# Nanobody mutations against a Dabb family protein

Target, a Dabb family protein from Actinomycetes (possibly a single domain of it): MFRHVVMFKLVETTTAVQKEALLAGLSRLPGQINQIRSFSVGLDARLAEGNFDVVVMVDFDTADDYVDYAAHPAHREFVTNCVLPVLATRSAVQYAFDR

Starting nanobody (VHH): EVQLVESGGGLVQAGGFLRLSCELRGSLFGFNAWAWFRQAPGKEREFVAGMDGYAFYKEFVKGRFTISRDNAKSTVYLQMSSLKPEDTAIYFCARALDLLSFFDTNGSPYWGRGTQVTVSS

Predicted starting complex, target first:
Amino acid sequence: MFRHVVMFKLVETTTAVQKEALLAGLSRLPGQINQIRSFSVGLDARLAEGNFDVVVMVDFDTADDYVDYAAHPAHREFVTNCVLPVLATRSAVQYAFDR
Amino acid sequence: EVQLVESGGGLVQAGGFLRLSCELRGSLFGFNAWAWFRQAPGKEREFVAGMDGYAFYKEFVKGRFTISRDNAKSTVYLQMSSLKPEDTAIYFCARALDLLSFFDTNGSPYWGRGTQVTVSS
Repeated sequence: MFRHVVMFKLVETTTAVQKEALLAGLSRLPGQINQIRSFSVGLDARLAEGNFDVVVMVDFDTADDYVDYAAHPAHREFVTNCVLPVLATRSAVQYAFDR
Repeated sequence: EVQLVESGGGLVQAGGFLRLSCELRGSLFGFNAWAWFRQAPGKEREFVAGMDGYAFYKEFVKGRFTISRDNAKSTVYLQMSSLKPEDTAIYFCARALDLLSFFDTNGSPYWGRGTQVTVSS
């Protein structure tokens, strides 16, 4: 198994409509990209200052499946339309693991 | 050695236009994204426009600036129109693996030296 974990920090001027568009775009990805084995989205609970705003965890069979996901046209369209307009900072980690 | 060389900056009156160019000297494999950033005096460097197959523009320049590239010349352009005094800044060309990489906390884009744009009122 291969896991990709990414966190987004959104610009302070992000509107509720833009947040809704981001979450809706995220929810559509599993149906558009067959390499996704597991998909999870979390919103920060606002219990500490300085936290990132959104976390996404995506599981794949292999690292090559992640590469295909990252290059997939649906992923690129999602990034351009939903992420880049609101993105301040991004951090990610990826690793292999046994089930 | 990889170098990004910007040109085309200068002094222009409000409402005017400029075309910035940035040439890549050397080779970058796997770096698919171009971007323009700008930095006004006393401010943080900010993303203006970028492309990696899709063009993306920050709202403050949408409809006024156009990013384009010529792969045969390893060159990216920024066509700037309807210039405002608020557009006064040093403009930097940059390269990264993709558009998201410009926003990575640990990203290592390649940067040009910058070209000055001054818009007088």

The site spans a helix, a loop and a strand of the target. From the nanobody's CDR2, Asp52 forms a salt bridge and a backbone hydrogen bond with target Arg76, Tyr54 lies against that arginine, and Phe56 covers target Leu84 and Pro85. From CDR3, Leu99, Leu100 and Phe103 make hydrophobic contacts around target Val79, Leu84 and Leu87. The main chains of binder Phe103 and Thr105 pair with that of target Arg90, whose side chain forms a salt bridge with binder Asp104.

All structures and effects here come from prediction, so real binding may differ. Numbering is sequential along each chain, not by an antibody scheme. Every mutation is in the binder, and each trial is built on and compared with the reference, the best design so far.

## Trial 1: tyrosine 54 to phenylalanine, leucine 100 to tryptophan, phenylalanine 103 to methionine

Predicted affinity falls sharply, and no reliable binding mode emerges. Tryptophan may be too bulky for the space Leu100 fills against target Val79 and Arg90, while methionine replaces the ring on target Leu84 and Leu87 with a flexible chain. Neither effect can be separated from the lost hydroxyl at 54.

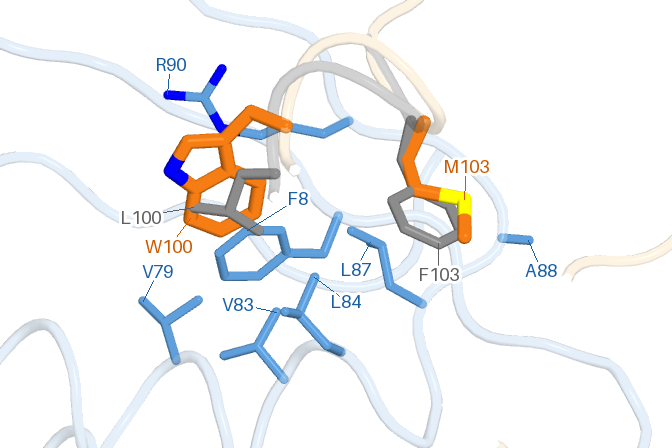
Leucine 100 to tryptophan and phenylalanine 103 to methionine near target Val79, Leu84 and Arg90, with old side chains gray, new ones orange and target residues blue. Each close-up shows one of several predicted models, with close polar atoms joined by dashes; only those that persist from model to model count as bonds in the text.

## Trial 2: aspartate 52 to proline, leucine 100 to alanine

This pair underperforms badly in silico and cannot be placed with confidence. Proline has no charge to offer target Arg76, and alanine probably leaves a gap beside target Val79. Either could be responsible.

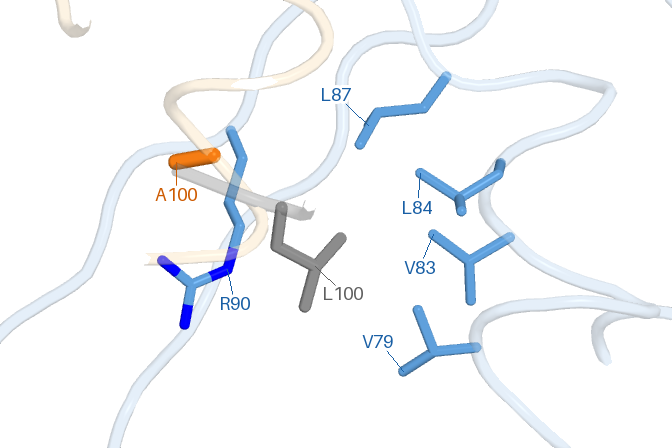
Leucine 100 to alanine, overlaid on the earlier design's pose, near target Val79, Val83 and Arg90.

## Trial 3: glycine 53 to serine, phenylalanine 103 to leucine, threonine 105 to valine

The modelled interface deteriorates. Ser53, like the glycine, only grazes target Arg76. Leu103 keeps target Leu87 but no longer reaches Leu84, and Val105 trades a hydrogen bond to target Ser91 for packing against it. The main-chain pairing survives, which suggests that side-chain fit also matters here.

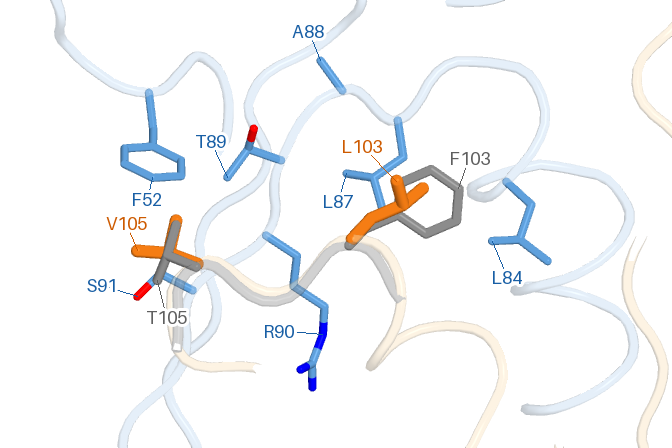
Phenylalanine 103 to leucine and threonine 105 to valine beside target Leu84, Leu87, Thr89 and Ser91.

## Trial 4: phenylalanine 56 to tyrosine, phenylalanine 103 to proline

These mutations are expected to reduce affinity greatly, and the binder's position becomes uncertain. Proline lacks both an aromatic ring and a backbone NH, so it could disturb the packing on target Leu87 and the pairing with Arg90. The hydroxyl added near target Leu84 and Pro85 cannot be judged separately.

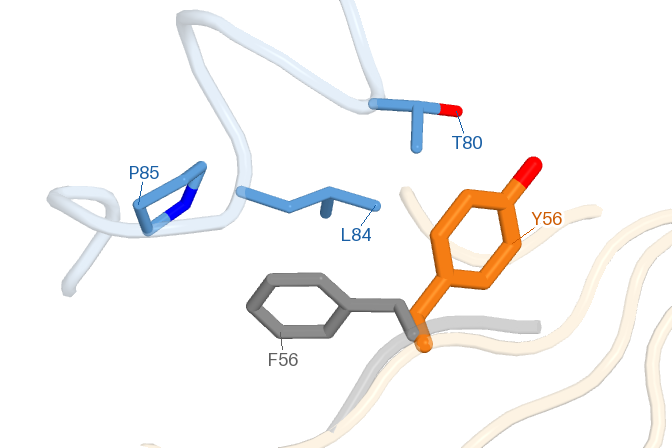
Phenylalanine 56 to tyrosine, overlaid on the earlier design's pose, near target Thr80, Leu84 and Pro85.

## Trial 5: leucine 99 to phenylalanine, phenylalanine 103 to tryptophan

Predicted affinity drops steeply, with no dependable pose. Both original side chains rest on target Leu84, so enlarging them together plausibly crowds that spot.

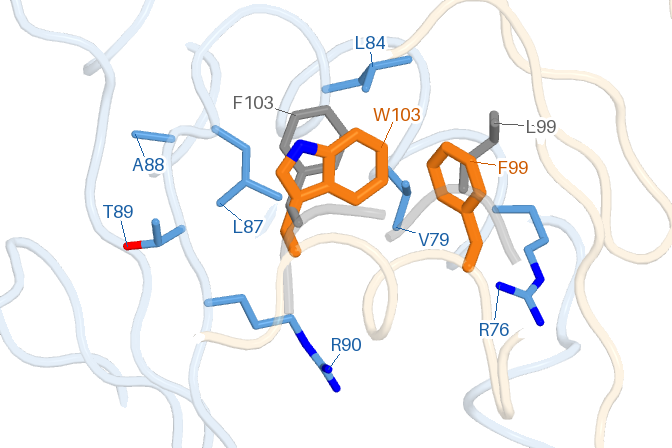
Leucine 99 to phenylalanine and phenylalanine 103 to tryptophan around target Val79, Leu84 and Leu87.

## Trial 6: leucine 97 to phenylalanine, phenylalanine 103 to tyrosine, threonine 105 to isoleucine

The modelled interface improves, and all three mutations enter the reference. Leu97 has no lasting contact, whereas Phe97 reaches target Ala70. Tyr103 preserves the packing on target Leu84 and Leu87. Ile105 gives up the hydrogen bond to target Ser91 and packs against it and Thr89, with the main-chain pairing intact.

Elsewhere, binder Tyr54 extends onto target Glu77 and Thr80, and binder Leu100 onto target Val83. Broader packing is a likely explanation, though no single mutation can be credited.

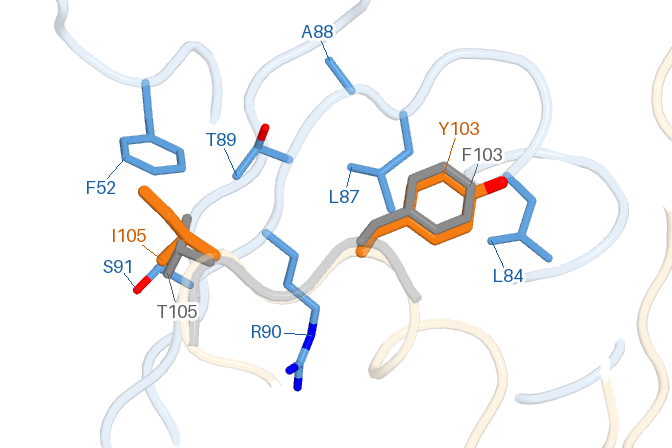
Phenylalanine 103 to tyrosine and threonine 105 to isoleucine along target Leu87, Thr89, Arg90 and Ser91.

## Trial 7: tyrosine 54 to leucine, leucine 99 to tryptophan

The variant underperforms by a wide margin in silico and finds no convincing pose. Leucine may be unable to span target Arg76, Glu77 and Thr80 as tyrosine does, and tryptophan again brings extra bulk to the position facing target Leu84.

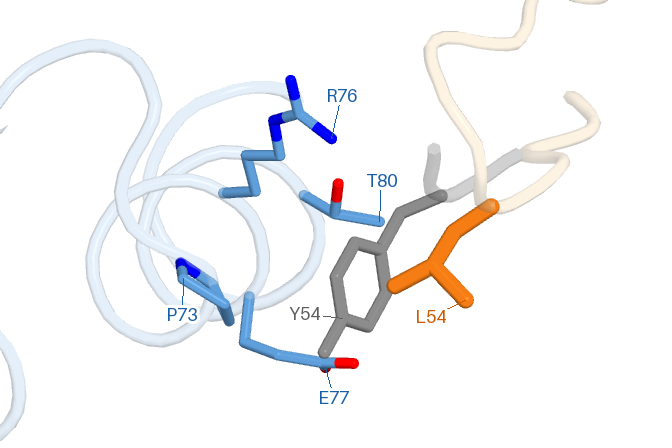
Tyrosine 54 to leucine near target Arg76, Glu77 and Thr80.

## Trial 8: aspartate 52 to glutamate, leucine 99 to isoleucine

Although both mutations are conservative, predicted affinity falls a long way. Glu52 loses the backbone hydrogen bond to target Arg76 and hardly meets that residue, while Ile99 still packs on target Leu84. Binder Tyr54, Phe97 and Leu100 also lose target Glu77, Ala70 and Val83, respectively. A longer acid or an altered branch point may be enough to shift the loops.

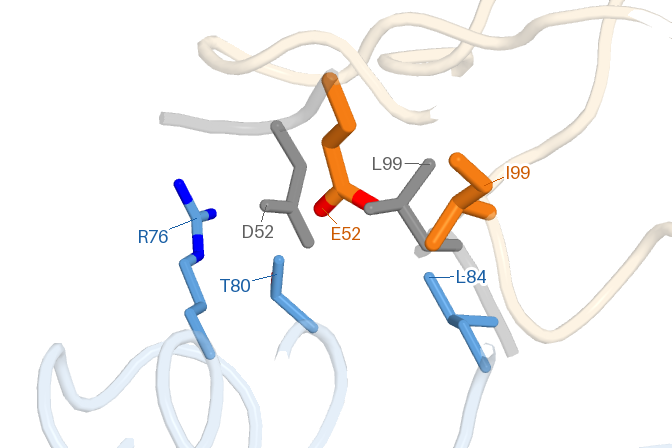
Aspartate 52 to glutamate and leucine 99 to isoleucine near target Arg76, Thr80 and Leu84.

## Trial 9: phenylalanine 29 to serine, serine 101 to threonine

This design outperforms the reference in silico and replaces it, carrying both mutations forward. Neither position, in CDR1 and CDR3 respectively, contacts the target consistently before or after. The contacts do not explain the gain, though an effect on loop shape is possible.

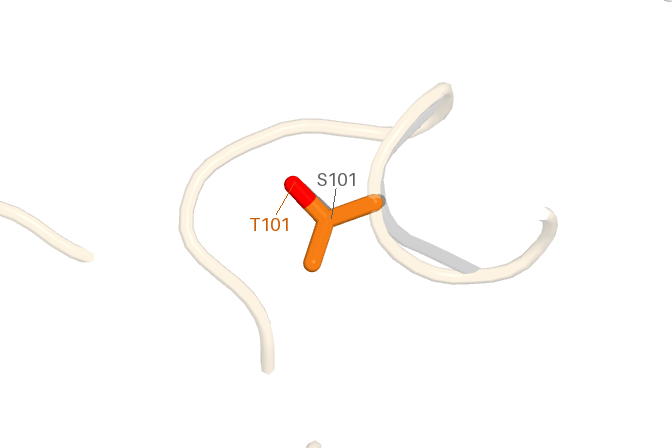
Serine 101 to threonine, with no target residue close enough to be drawn.

## Trial 10: aspartate 98 to serine, tyrosine 103 to phenylalanine, isoleucine 105 to threonine

The combination is expected to reduce affinity. Position 98 stays clear of the target, and Phe103 makes the same contacts as tyrosine. Thr105 hydrogen-bonds to target Ser91 and the Arg90 backbone but loses isoleucine's packing on Thr89. Binder Asp52 swaps packing on target Arg76 for a salt bridge, and binder Tyr54 leaves target Glu77 and Thr80. The added polar contacts apparently do not repay the lost packing.

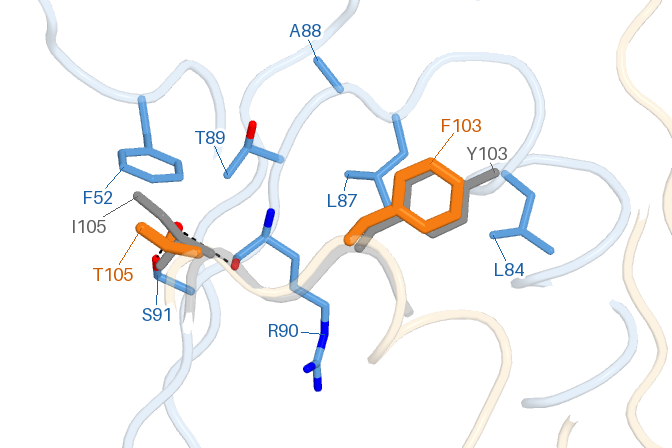
Tyrosine 103 to phenylalanine and isoleucine 105 to threonine beside target Leu87, Thr89, Arg90 and Ser91.

## Trial 11: phenylalanine 56 to isoleucine, phenylalanine 97 to tryptophan, tyrosine 103 to leucine

The modelled interface deteriorates severely, leaving no trustworthy pose. Both aromatic rings on target Leu84 give way to smaller aliphatic groups, which may cover it poorly. Tryptophan could also be too large where Phe97 now sits, against target Tyr66 and Ala70.

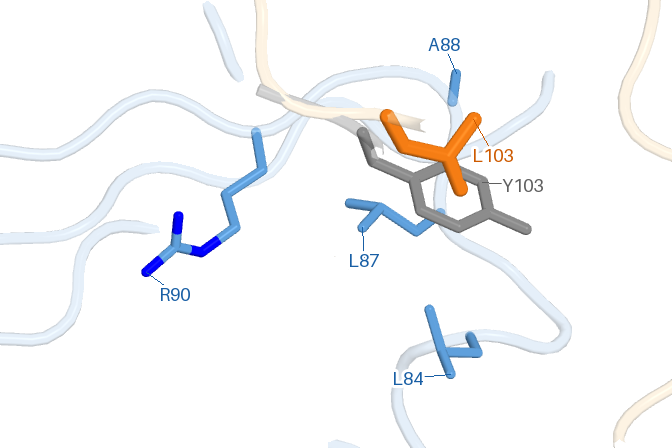
Tyrosine 103 to leucine near target Leu84, Leu87 and Arg90.

## Trial 12: aspartate 52 to glutamine, phenylalanine 56 to isoleucine, tyrosine 103 to glutamine

Predicted affinity falls heavily, and the arrangement of the complex is unresolved. The same rings are removed, this time with a polar amide introduced where tyrosine meets target Leu84 and Leu87. Gln52 also removes the negative charge beside target Arg76, so several causes are plausible.

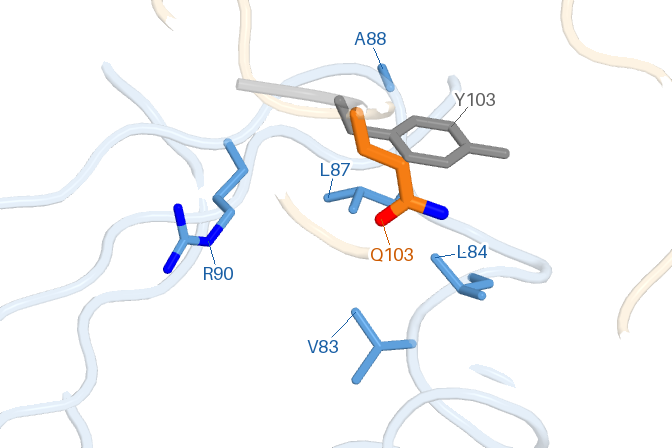
Tyrosine 103 to glutamine, overlaid on the earlier design's pose, near target Leu84, Leu87 and Arg90.

## Trial 13: serine 108 to lysine, proline 109 to isoleucine

Predicted affinity is essentially unchanged, and the reference stays. Neither CDR3 position engages the target in either form, which probably explains the tolerance. Binder Asp52 gains a salt bridge to target Arg76 without evident benefit.

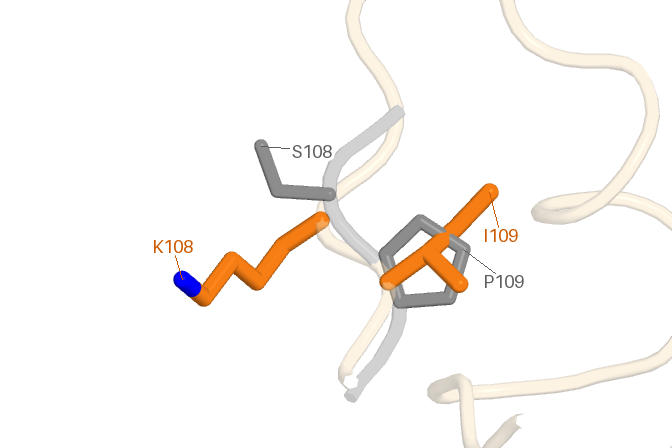
Serine 108 to lysine and proline 109 to isoleucine, with no target residue near enough to be shown.

## Trial 14: phenylalanine 97 to aspartate, tyrosine 103 to phenylalanine

A large reduction in affinity is expected. Asp97 loses the ring's contacts with target Tyr66 and Ala70, while Phe103 retains those of tyrosine. Binder Asp52 and Leu100 also stop packing on target Arg76 and Val83, respectively. Trial 10 includes Phe103 at a smaller cost, so the charge replacing the ring at 97 is the likelier cause, although it is not tested alone.

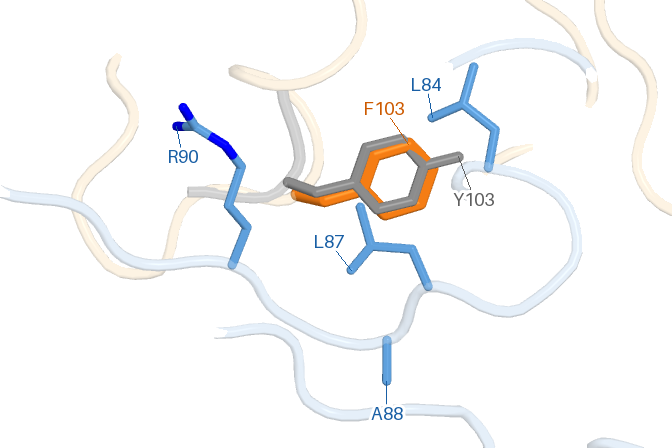
Tyrosine 103 to phenylalanine beside target Leu84, Leu87 and Arg90.

## Trial 15: tyrosine 54 to phenylalanine, phenylalanine 56 to leucine, leucine 100 to glutamine

In silico, this variant underperforms markedly and has no well-defined pose. Glutamine puts a polar group where leucine packs on target Val79, Val83 and Arg90, a probable mismatch with the valines. The missing hydroxyl at 54 and missing ring at 56 may contribute.

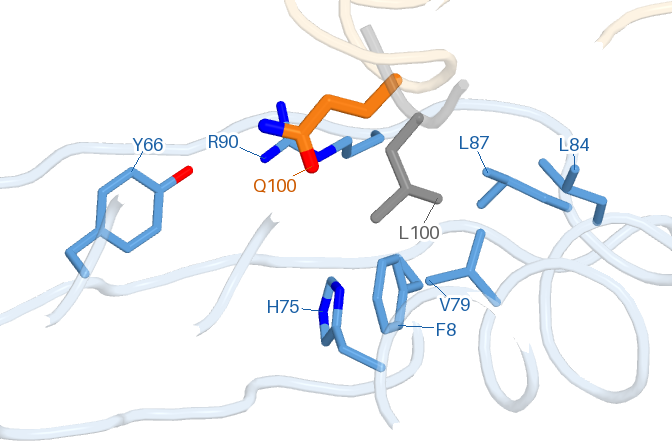
Leucine 100 to glutamine, overlaid on the earlier design's pose, near target Val79, Leu84 and Arg90.

## Trial 16: tyrosine 54 to tryptophan, phenylalanine 56 to valine, tyrosine 103 to tryptophan

The modelled interface deteriorates substantially. Trp54 keeps target Arg76 and hydrogen-bonds to Thr80, but no longer packs on Glu77 or Thr80. Val56 meets target Thr80 instead of Leu84 and Pro85, while Trp103 preserves tyrosine's contacts. Binder Phe97 loses target Tyr66 and Ala70, and binder Asp52 again exchanges packing on target Arg76 for a salt bridge. Reduced coverage on both sides of the site may explain the decline.

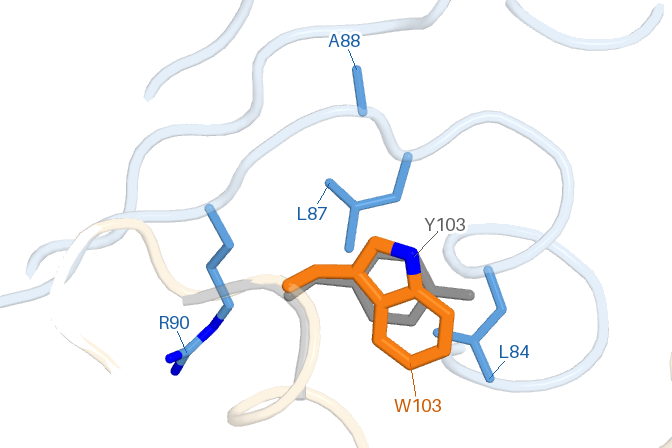
Tyrosine 103 to tryptophan near target Leu84, Leu87 and Arg90.

## The resulting design

The best design comes from trial 9 and carries Ser29, Phe97, Thr101, Tyr103 and Ile105. It outperforms the starting nanobody in silico, with moderate confidence in its predicted interface.

Final sequence: EVQLVESGGGLVQAGGFLRLSCELRGSLSGFNAWAWFRQAPGKEREFVAGMDGYAFYKEFVKGRFTISRDNAKSTVYLQMSSLKPEDTAIYFCARAFDLLTFYDINGSPYWGRGTQVTVSS

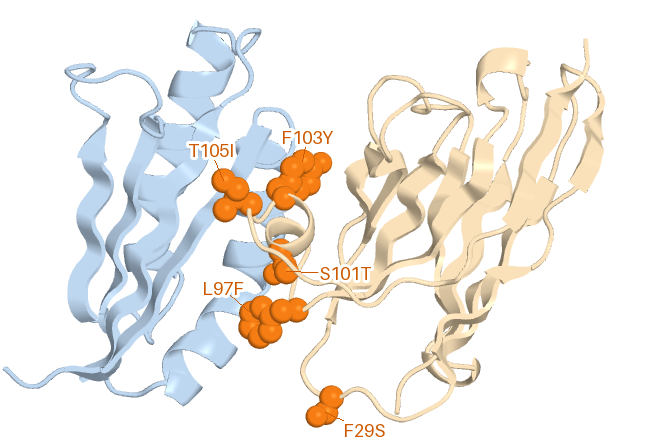
The whole final complex, with the target pale blue, the binder pale orange and side chains that differ from the start as orange spheres.

## What this target wants from a binder

The predictions favor broad, closely fitted packing, though every trial combines mutations and individual preferences remain inferences. Target Leu84 is central, surrounded by binder Phe56, Leu99 and an aromatic ring at 103, tyrosine in the best design. Leucine at 100 suits target Val79 and Val83, phenylalanine at 97 reaches target Tyr66 and Ala70, and tyrosine at 54 spans target Arg76, Glu77 and Thr80.

The favored polar anchors are a short aspartate at 52 against target Arg76, binder Asp104 against target Arg90, and the main-chain pairing of positions 103 and 105 with Arg90. Isoleucine at 105 keeps that pairing while packing on target Thr89.

The predictions argue against extra bulk at 99 or 100, shrinking 56, 100 or 103, proline at 52 or 103, and amides or acids at 97, 100 or 103. They also discourage giving up packing to gain a hydrogen bond or salt bridge.